Client: My target is a bacterial leucine rich repeat variant: MIETADEFVRLCNSSDPQECRRAAVEEVPAQVWMEIVDRYPEERVAVVQNKTVPLTVLEILIDDPDPRVRFMVAMKRKLSPDLLERLAHDVDESIRMRVAQHRNTSRATLESLRQDPWSEVRAAVDDRLGGTGSDLL

My starting design is an 82-residue minibinder: SGLARIFKGLKRLDRRQLKAKHPQFVAEFDKIIDEAIKETEEAEAAEPPGAEDSDDEWDDLVNAFSPLVTSVYKQAEKEAAQ

In silico complex, binder last:
Amino acid sequence: MIETADEFVRLCNSSDPQECRRAAVEEVPAQVWMEIVDRYPEERVAVVQNKTVPLTVLEILIDDPDPRVRFMVAMKRKLSPDLLERLAHDVDESIRMRVAQHRNTSRATLESLRQDPWSEVRAAVDDRLGGTGSDLL
Amino acid sequence: SGLARIFKGLKRLDRRQLKAKHPQFVAEFDKIIDEAIKETEEAEAAEPPGAEDSDDEWDDLVNAFSPLVTSVYKQAEKEAAQ
């Protein structure tokens, strides 16, 4: 377990692959996560990359000003349908594209993306909804 | 669906910023990153149906690709500063 913000920041910036692996897989106390997010905005991608990071932390980062952070949140397979619905309204089309592909995205959210201004997002949604056997023909 | 499609999204995020700041390096950025995406497409084609069930393998692949895109972007910025 990584018990301090300074330890997490050191591990995720280490040139040692074993220390980078620790930052990606070890648990961190919730209070320490909140300290990292607040004091070290440059490390927020590394926070999202951690396999144990709780949904409560990801929910905060869904509103991050950096689209790389929001996109990394959208890549987490454990994201709930409610969080995916919020990301479906992201200004960045790459993030909306990820929502269209995410395994947990609700049908209601996918239906809303059929109207997306980007043809690639619409195509991803149609591909997925067509694959569910929704044809009446 | 495929990791390669997701990695195109990561590429797009950094490419937009690179094009705005240093358009002369976009072609080299595209070449390097598109080669990595093609390798991902080939690997996905060679390993059908178990990959979606392995959340740990998914996370490992995402965590490997994201730093690659960032490092290529930062190398372009470093060269532009010279």

What is the site like?

Consultant: It is mostly helical. The target offers nonpolar side chains such as Phe71, Met72 and Met75, polar ones such as Gln49 and Ser94, the acidic Asp92 and Glu93, and many basic residues, including Lys51, Arg68, Arg77, Arg98 and Arg103. All structures and binding effects here are computed predictions, not experimental findings.

We compare each variant with the template, meaning the best design so far. The starting design has no reliable pose on the target, so I can't say what its residues touch.

Client: Take Asp56 to Trp, in the binder's third helix. Is that variant going to bind the target worse?

Consultant: Yes, it is predicted to bind worse. A small acid becomes a bulky aromatic, and giving up negative charge may be unhelpful near so basic a site. With no dependable pose, that is only an inference.

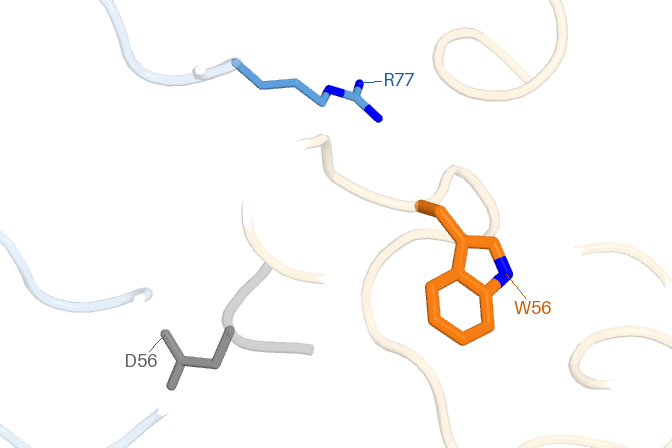
Asp56 to Trp near target Arg77, with the old binder overlaid on the new pose, the old side chain gray, the new one orange and the target blue. In every panel, a dashed line is a polar contact in that particular model; some don't hold up in repeat predictions, and the text doesn't count them.

Client: How does Arg12 to Lys in the binder's first helix, together with Ser54 to Trp in a loop, stack up against the template?

Consultant: Behind it on predicted binding. Lysine keeps the charge but has fewer hydrogen-bonding options, while tryptophan adds bulk to the loop. The pose is uncertain, and I can't separate the effects.

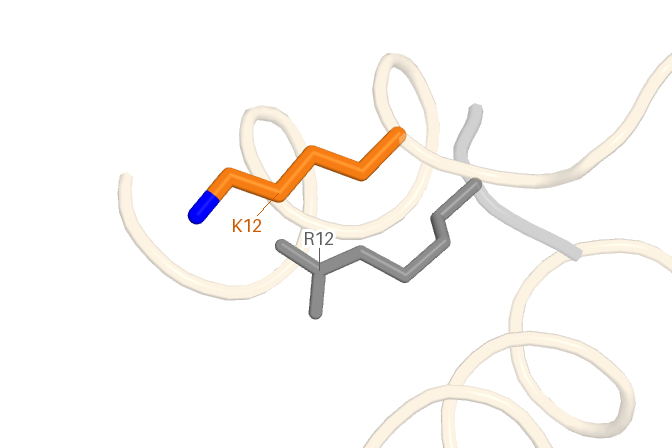
Arg12 to Lys, with the old binder overlaid on the new pose.

Client: If Arg12 to Gln went in alone, would the complex be more or less stable?

Consultant: Less stable, by prediction. Glutamine is polar and comfortable in a helix, so the loss of arginine's charge or reach may matter, though there are no trustworthy contacts to check.

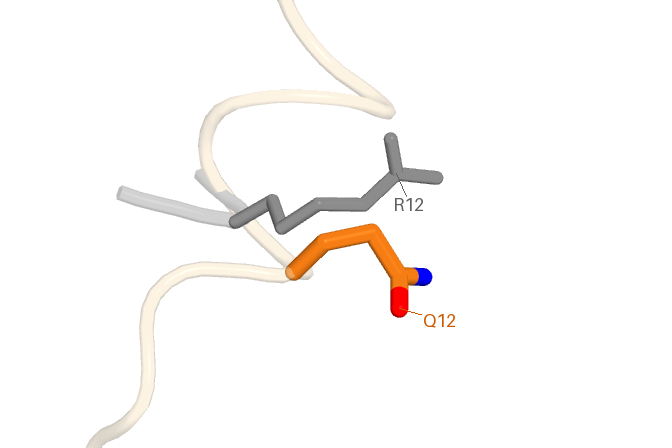
Arg12 to Gln, with the old binder superimposed on the new pose.

Client: Is a variant with Asp56 to Arg and Val62 to Tyr, both in the third helix, going to bind worse?

Consultant: Yes, that is the prediction. One change reverses a charge and the other enlarges a small nonpolar residue. As with tryptophan at 56, losing the acid could be the cost, but the tyrosine may contribute too.

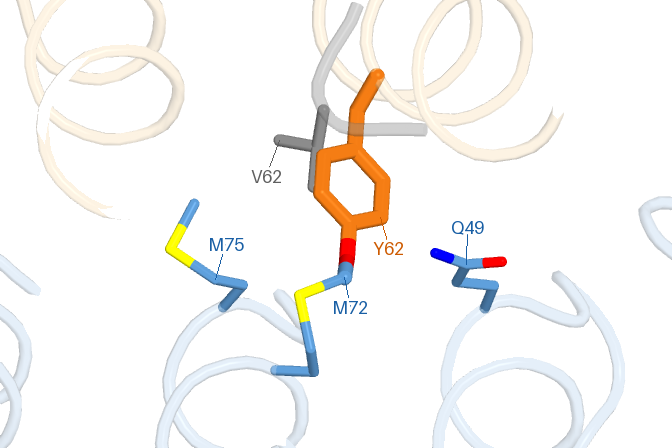
Val62 to Tyr beside target Gln49, Met72 and Met75.

Client: How does Asp55 to Tyr, early in that helix, compare with the template?

Consultant: It falls behind in modelled binding, again without a settled pose. Tyrosine can hydrogen bond but cannot replace an acid in a salt bridge, which may count against it among the target's arginines.

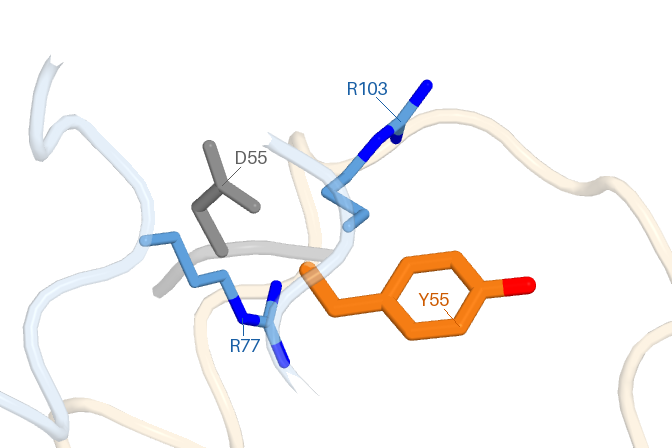
Asp55 to Tyr beside target Arg77 and Arg103.

Client: With Ile6 to Ser and Leu10 to Tyr in the first helix, would the complex be more or less stable?

Consultant: Probably less stable, though this prediction carries some doubt. The positions lie about a turn apart, so both changes make the same helix face more polar. No reliable contacts explain the result.

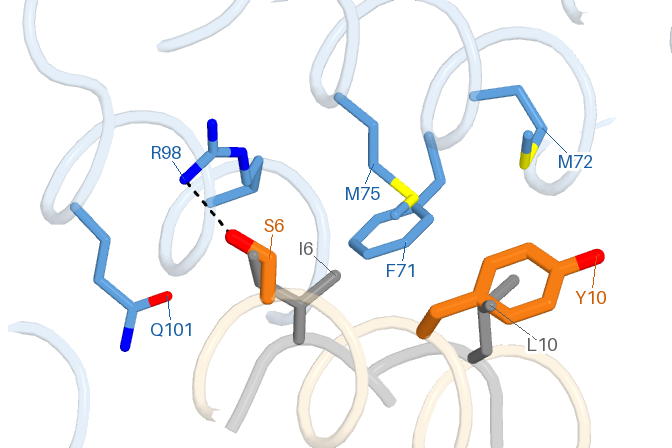
Ile6 to Ser and Leu10 to Tyr, with target Phe71, Met72, Met75, Arg98 and Gln101.

Client: Is Arg16 to Asn, further along that helix, going to weaken binding?

Consultant: Yes, it is expected to. Asparagine is shorter, uncharged and less suited to a helix. Any of those could matter, and the pose is too uncertain to choose among them.

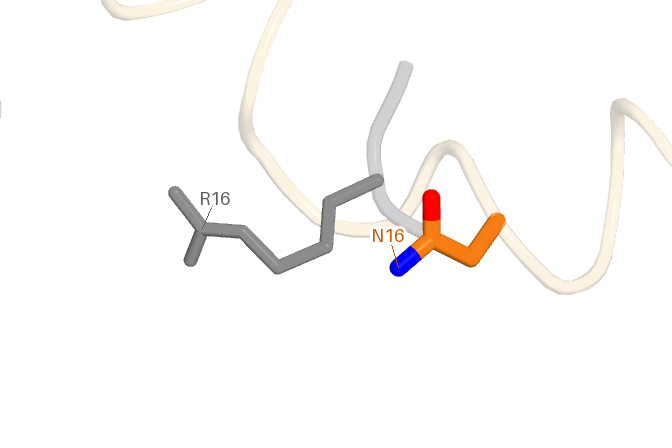
Arg16 to Asn, with the old binder overlaid on the new pose.

Client: Where does Tyr73 to Asp, late in the third helix, stand against the template?

Consultant: Behind it in computed binding, with no firm placement on the target. Aspartate is a poor helix former, which may contribute. Simply adding negative charge doesn't appear to be enough for this basic site.

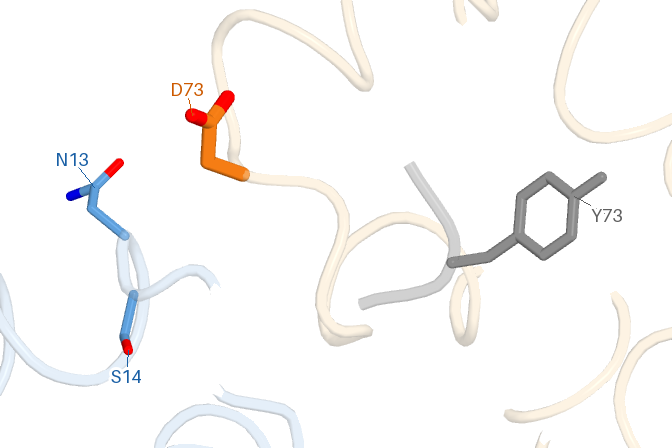
Tyr73 to Asp near target Asn13 and Ser14, with the old binder overlaid on the new pose.

Client: Would Arg12 to Val with Ser54 to Val make the complex more or less stable?

Consultant: Less stable, in the model. Lysine, glutamine and valine at 12 all appear in losing variants, suggesting that arginine is useful there, although only the glutamine variant isolates that position.

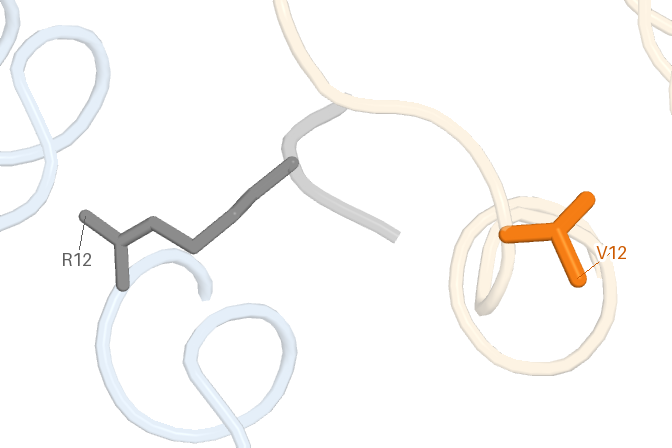
Arg12 to Val, with the old binder superimposed on the new pose.

Client: Is Leu10 to Tyr paired with Tyr73 to Leu going to bind worse?

Consultant: Yes, predicted binding is worse. The first helix gains an aromatic ring and the third loses one, but without a credible pose I can't assign a cause.

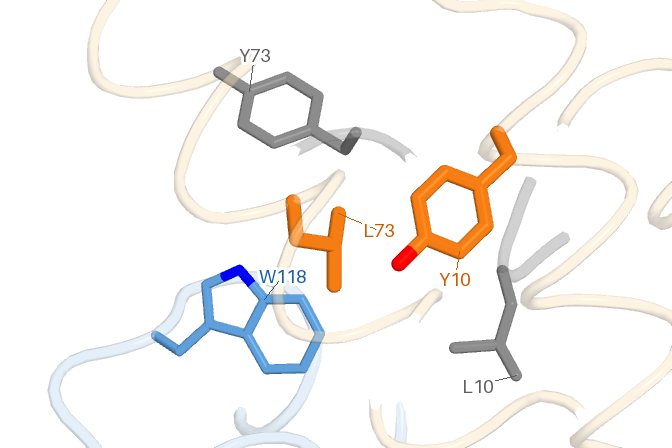
Leu10 to Tyr and Tyr73 to Leu with target Trp118, the old binder overlaid on the new pose.

Client: How does Leu13 to Tyr in the first helix, plus Asp55 to Gln, measure up?

Consultant: It trails the template in predicted binding, and its pose is unresolved. Removing the acid at 55 again accompanies a loss, though the larger, more polar residue at 13 could also be responsible.

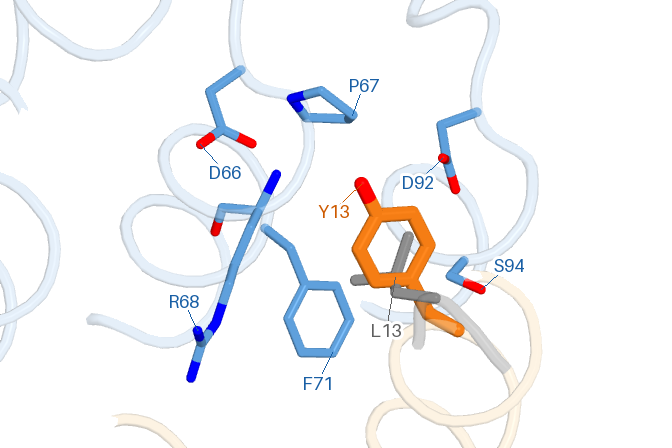
Leu13 to Tyr among target Asp66, Pro67, Arg68, Phe71, Asp92 and Ser94.

Client: If Pro67 to Asn went into the binder's third helix, would the complex be more or less stable?

Consultant: Far more stable, by prediction, and this variant becomes the template. There is now a well-defined pose, with binder Asn67 hydrogen bonding to target Gln49. Proline lacks the backbone NH that a helix uses for hydrogen bonding and tends to kink it. Replacing it plausibly lets the helix settle against the target while also adding a polar contact. I can't tell which effect matters more.

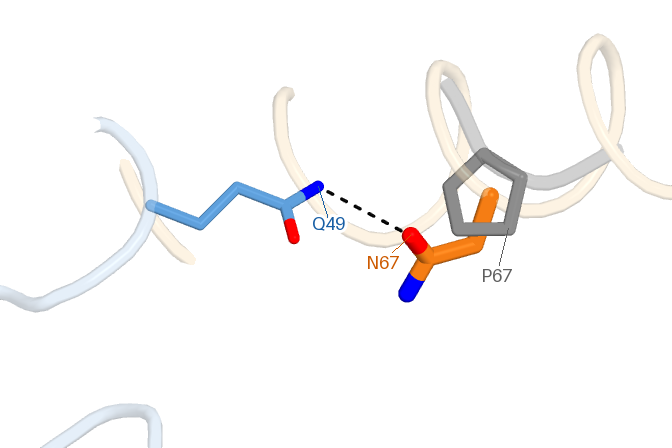
Binder Pro67 to Asn beside target Gln49.

Client: On that template, binder Leu10 rests against target Arg68 and Phe71. Is Leu10 to Tyr alone going to bind worse?

Consultant: No, it is predicted to bind about equally, so the template keeps leucine. Tyr10 retains those partners and also reaches target Met72 and Met75. Binder Leu13 picks up target Arg68, and binder Asp56 gains a backbone hydrogen bond to target Lys51. However, binder Trp58 loses its packing against target Met75 and Arg98, and binder Ser66 loses its backbone bond to Arg68. The gains and losses seem to cancel.

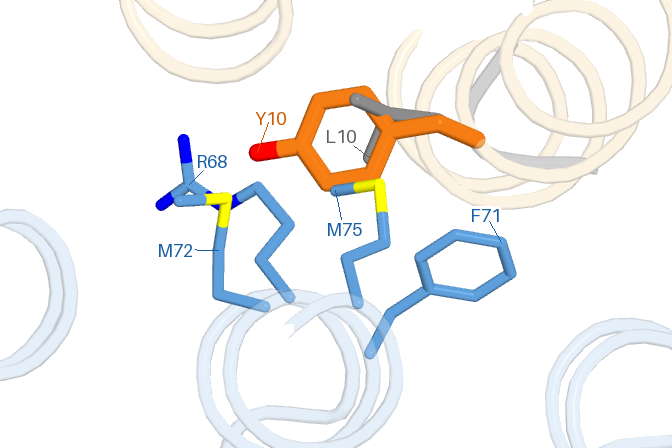
Leu10 to Tyr with target Arg68, Phe71, Met72 and Met75.

Client: Binder Trp58, in the third helix, lies against target Met75, Arg77 and Arg98 and hydrogen bonds to the Met75 backbone. How does Trp58 to Gln stack up?

Consultant: Behind the template in modelled binding. Gln58 only grazes Arg77. Although binder Asp56 gains its backbone bond, the first helix loses contacts with target Phe71, Asp92 and Ser94. Glutamine can donate a hydrogen bond, but it probably cannot replace the broad ring that methionine and arginine side chains lie against.

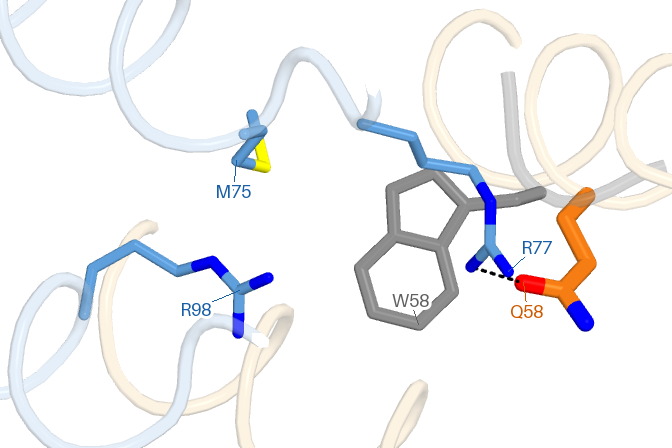
Trp58 to Gln with target Met75, Arg77 and Arg98.

Client: In the same helix, binder Asn63 touches target Gln49 and hydrogen bonds to its backbone. Would Asn63 to Tyr leave the complex more or less stable?

Consultant: Far less stable, according to the prediction. Tyr63 still touches Gln49, but the hydrogen bond is gone, as is the packing of binder Leu13 on target Asp92 and binder Asp55 on target Arg77. A short amide seems to fit this close approach to the target backbone, where a large ring may disturb how the binder sits.

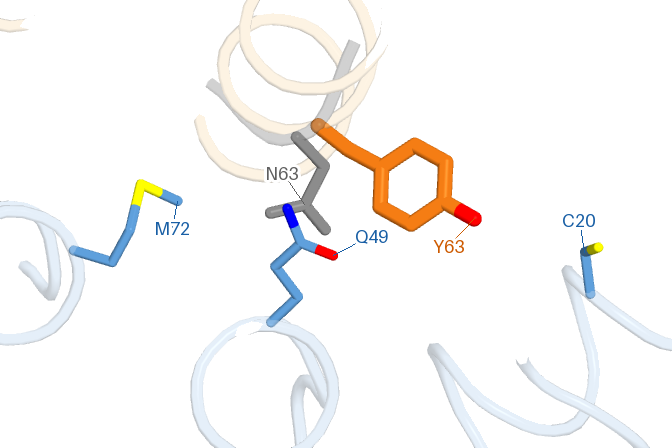
Asn63 to Tyr with target Cys20, Gln49 and Met72.

Client: Binder Asp14, in the first helix, sits against target Arg68 and forms a salt bridge with it. Is Asp14 to Pro going to bind worse?

Consultant: Yes, it is expected to. Pro14 makes no lasting contact with the target. Binder Ile6 loses packing on target Phe71 and Arg98, and binder Gly9 loses its backbone bond to target Ser94, although binder Arg12 gains a salt bridge to target Glu93. The likely costs are the missing charge pair with Arg68 and a distorted helix.

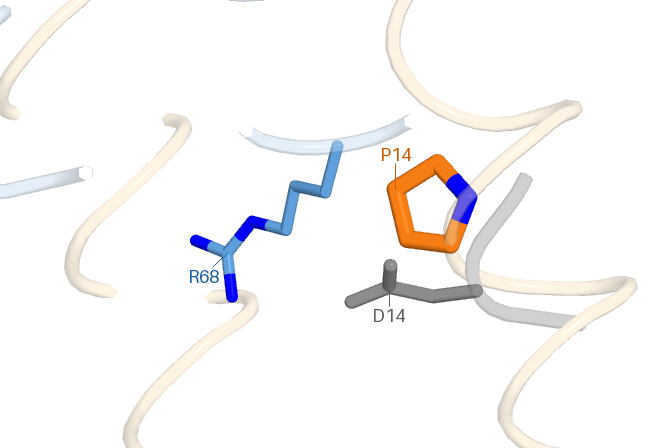
Asp14 to Pro beside target Arg68.

Client: Binder Ile6 contacts target Phe71, Met75 and Arg98, while binder Tyr73 has no consistent partner on the target. How does Ile6 to Asp with Tyr73 to Leu compare?

Consultant: It comes out ahead in predicted binding, so both changes enter the template. Asp6 gives up Phe71 but stays against Met75 and Arg98, adding a salt bridge to the latter. Leu73 merely brushes target Arg68. Binder Arg5 now meets target Gln101, and the backbone of binder Asp56 bonds to target Lys51.

The salt bridge is a tempting explanation, since it supplies an opposite charge where isoleucine offers only packing. Neither change is tested alone, though, so the credit belongs to the pair.

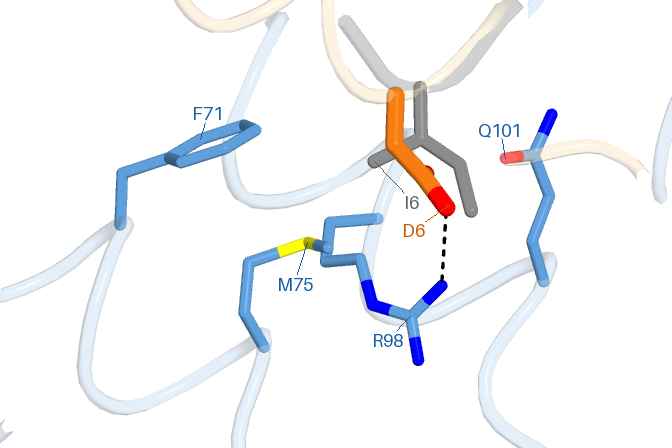
Ile6 to Asp with target Phe71, Met75, Arg98 and Gln101.

Client: Binder Leu10 still touches target Arg68 and Phe71, and binder Leu13 touches target Pro67, Phe71 and Asp92. With Leu10 to Val and Leu13 to Phe, would the complex be more or less stable?

Consultant: Much less stable, in the model. Val10 keeps Phe71 but no longer reaches Arg68. Phe13 keeps leucine's partners and adds target Ser94, while binder Gly9 loses its backbone bond to that serine. Valine may be too short, or the ring may crowd Ser94, and this variant cannot distinguish the two. Staying hydrophobic is evidently not enough.

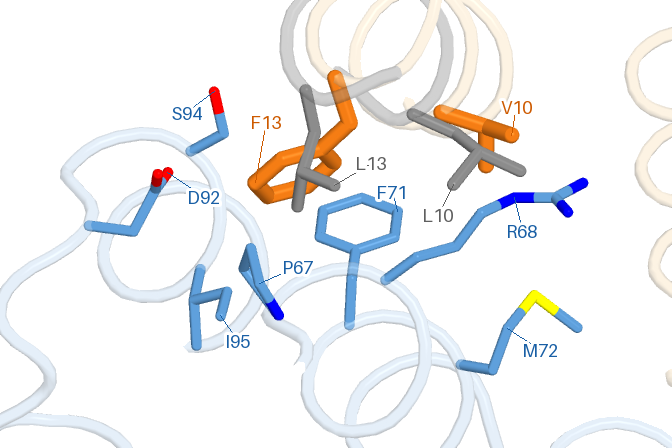
Leu10 to Val and Leu13 to Phe among target residues including Pro67, Arg68, Phe71, Asp92 and Ser94.

Client: Which design is best overall?

Consultant: The one carrying Pro67 to Asn, Ile6 to Asp and Tyr73 to Leu. It has a confidently modelled interface and is predicted to bind far better than the start.

Its sequence is: SGLARDFKGLKRLDRRQLKAKHPQFVAEFDKIIDEAIKETEEAEAAEPPGAEDSDDEWDDLVNAFSNLVTSVLKQAEKEAAQ

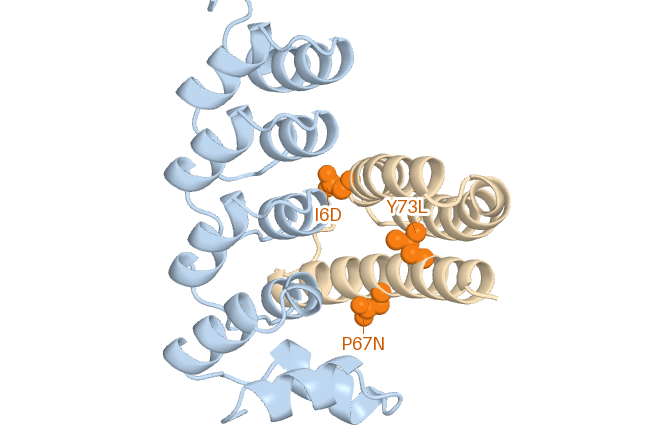
The whole final complex, with the target pale blue, the binder pale orange and the side chains that differ from the start as orange spheres.

Client: So what does this target want from a binder?

Consultant: The predictions favor two helices that cover the target's nonpolar patch and pair with the charges around it. On the binder's first helix, Leu10 and Leu13 cover target Phe71, and tyrosine is tolerated at 10 without benefit. Acids at 6 and 14 meet target Arg98 and Arg68. Binder Gly9 and Arg12 hydrogen bond to target Ser94, while binder Arg16 pairs with target Asp92 and Glu93.

On the third helix, they favor tryptophan at 58 against target Met75, Arg77 and Arg98, and short amides at 63 and 67 for target Gln49. Binder Val62 covers target Met72 and Met75, and binder Ser66 and Thr70 hydrogen bond to target Arg68. An acid at 55 pairs with target Arg77 and Arg103, and acids at 56 and 60 with target Lys51. Several of these roles rest on the modelled contacts alone.

The predictions argue against proline within either helix, a bulky ring at 63, shrinking Trp58, and combining valine at 10 with phenylalanine at 13. They also favor keeping the arginines at 12 and 16 and the acids at 55 and 56, and adding a charge only where the target offers it a partner.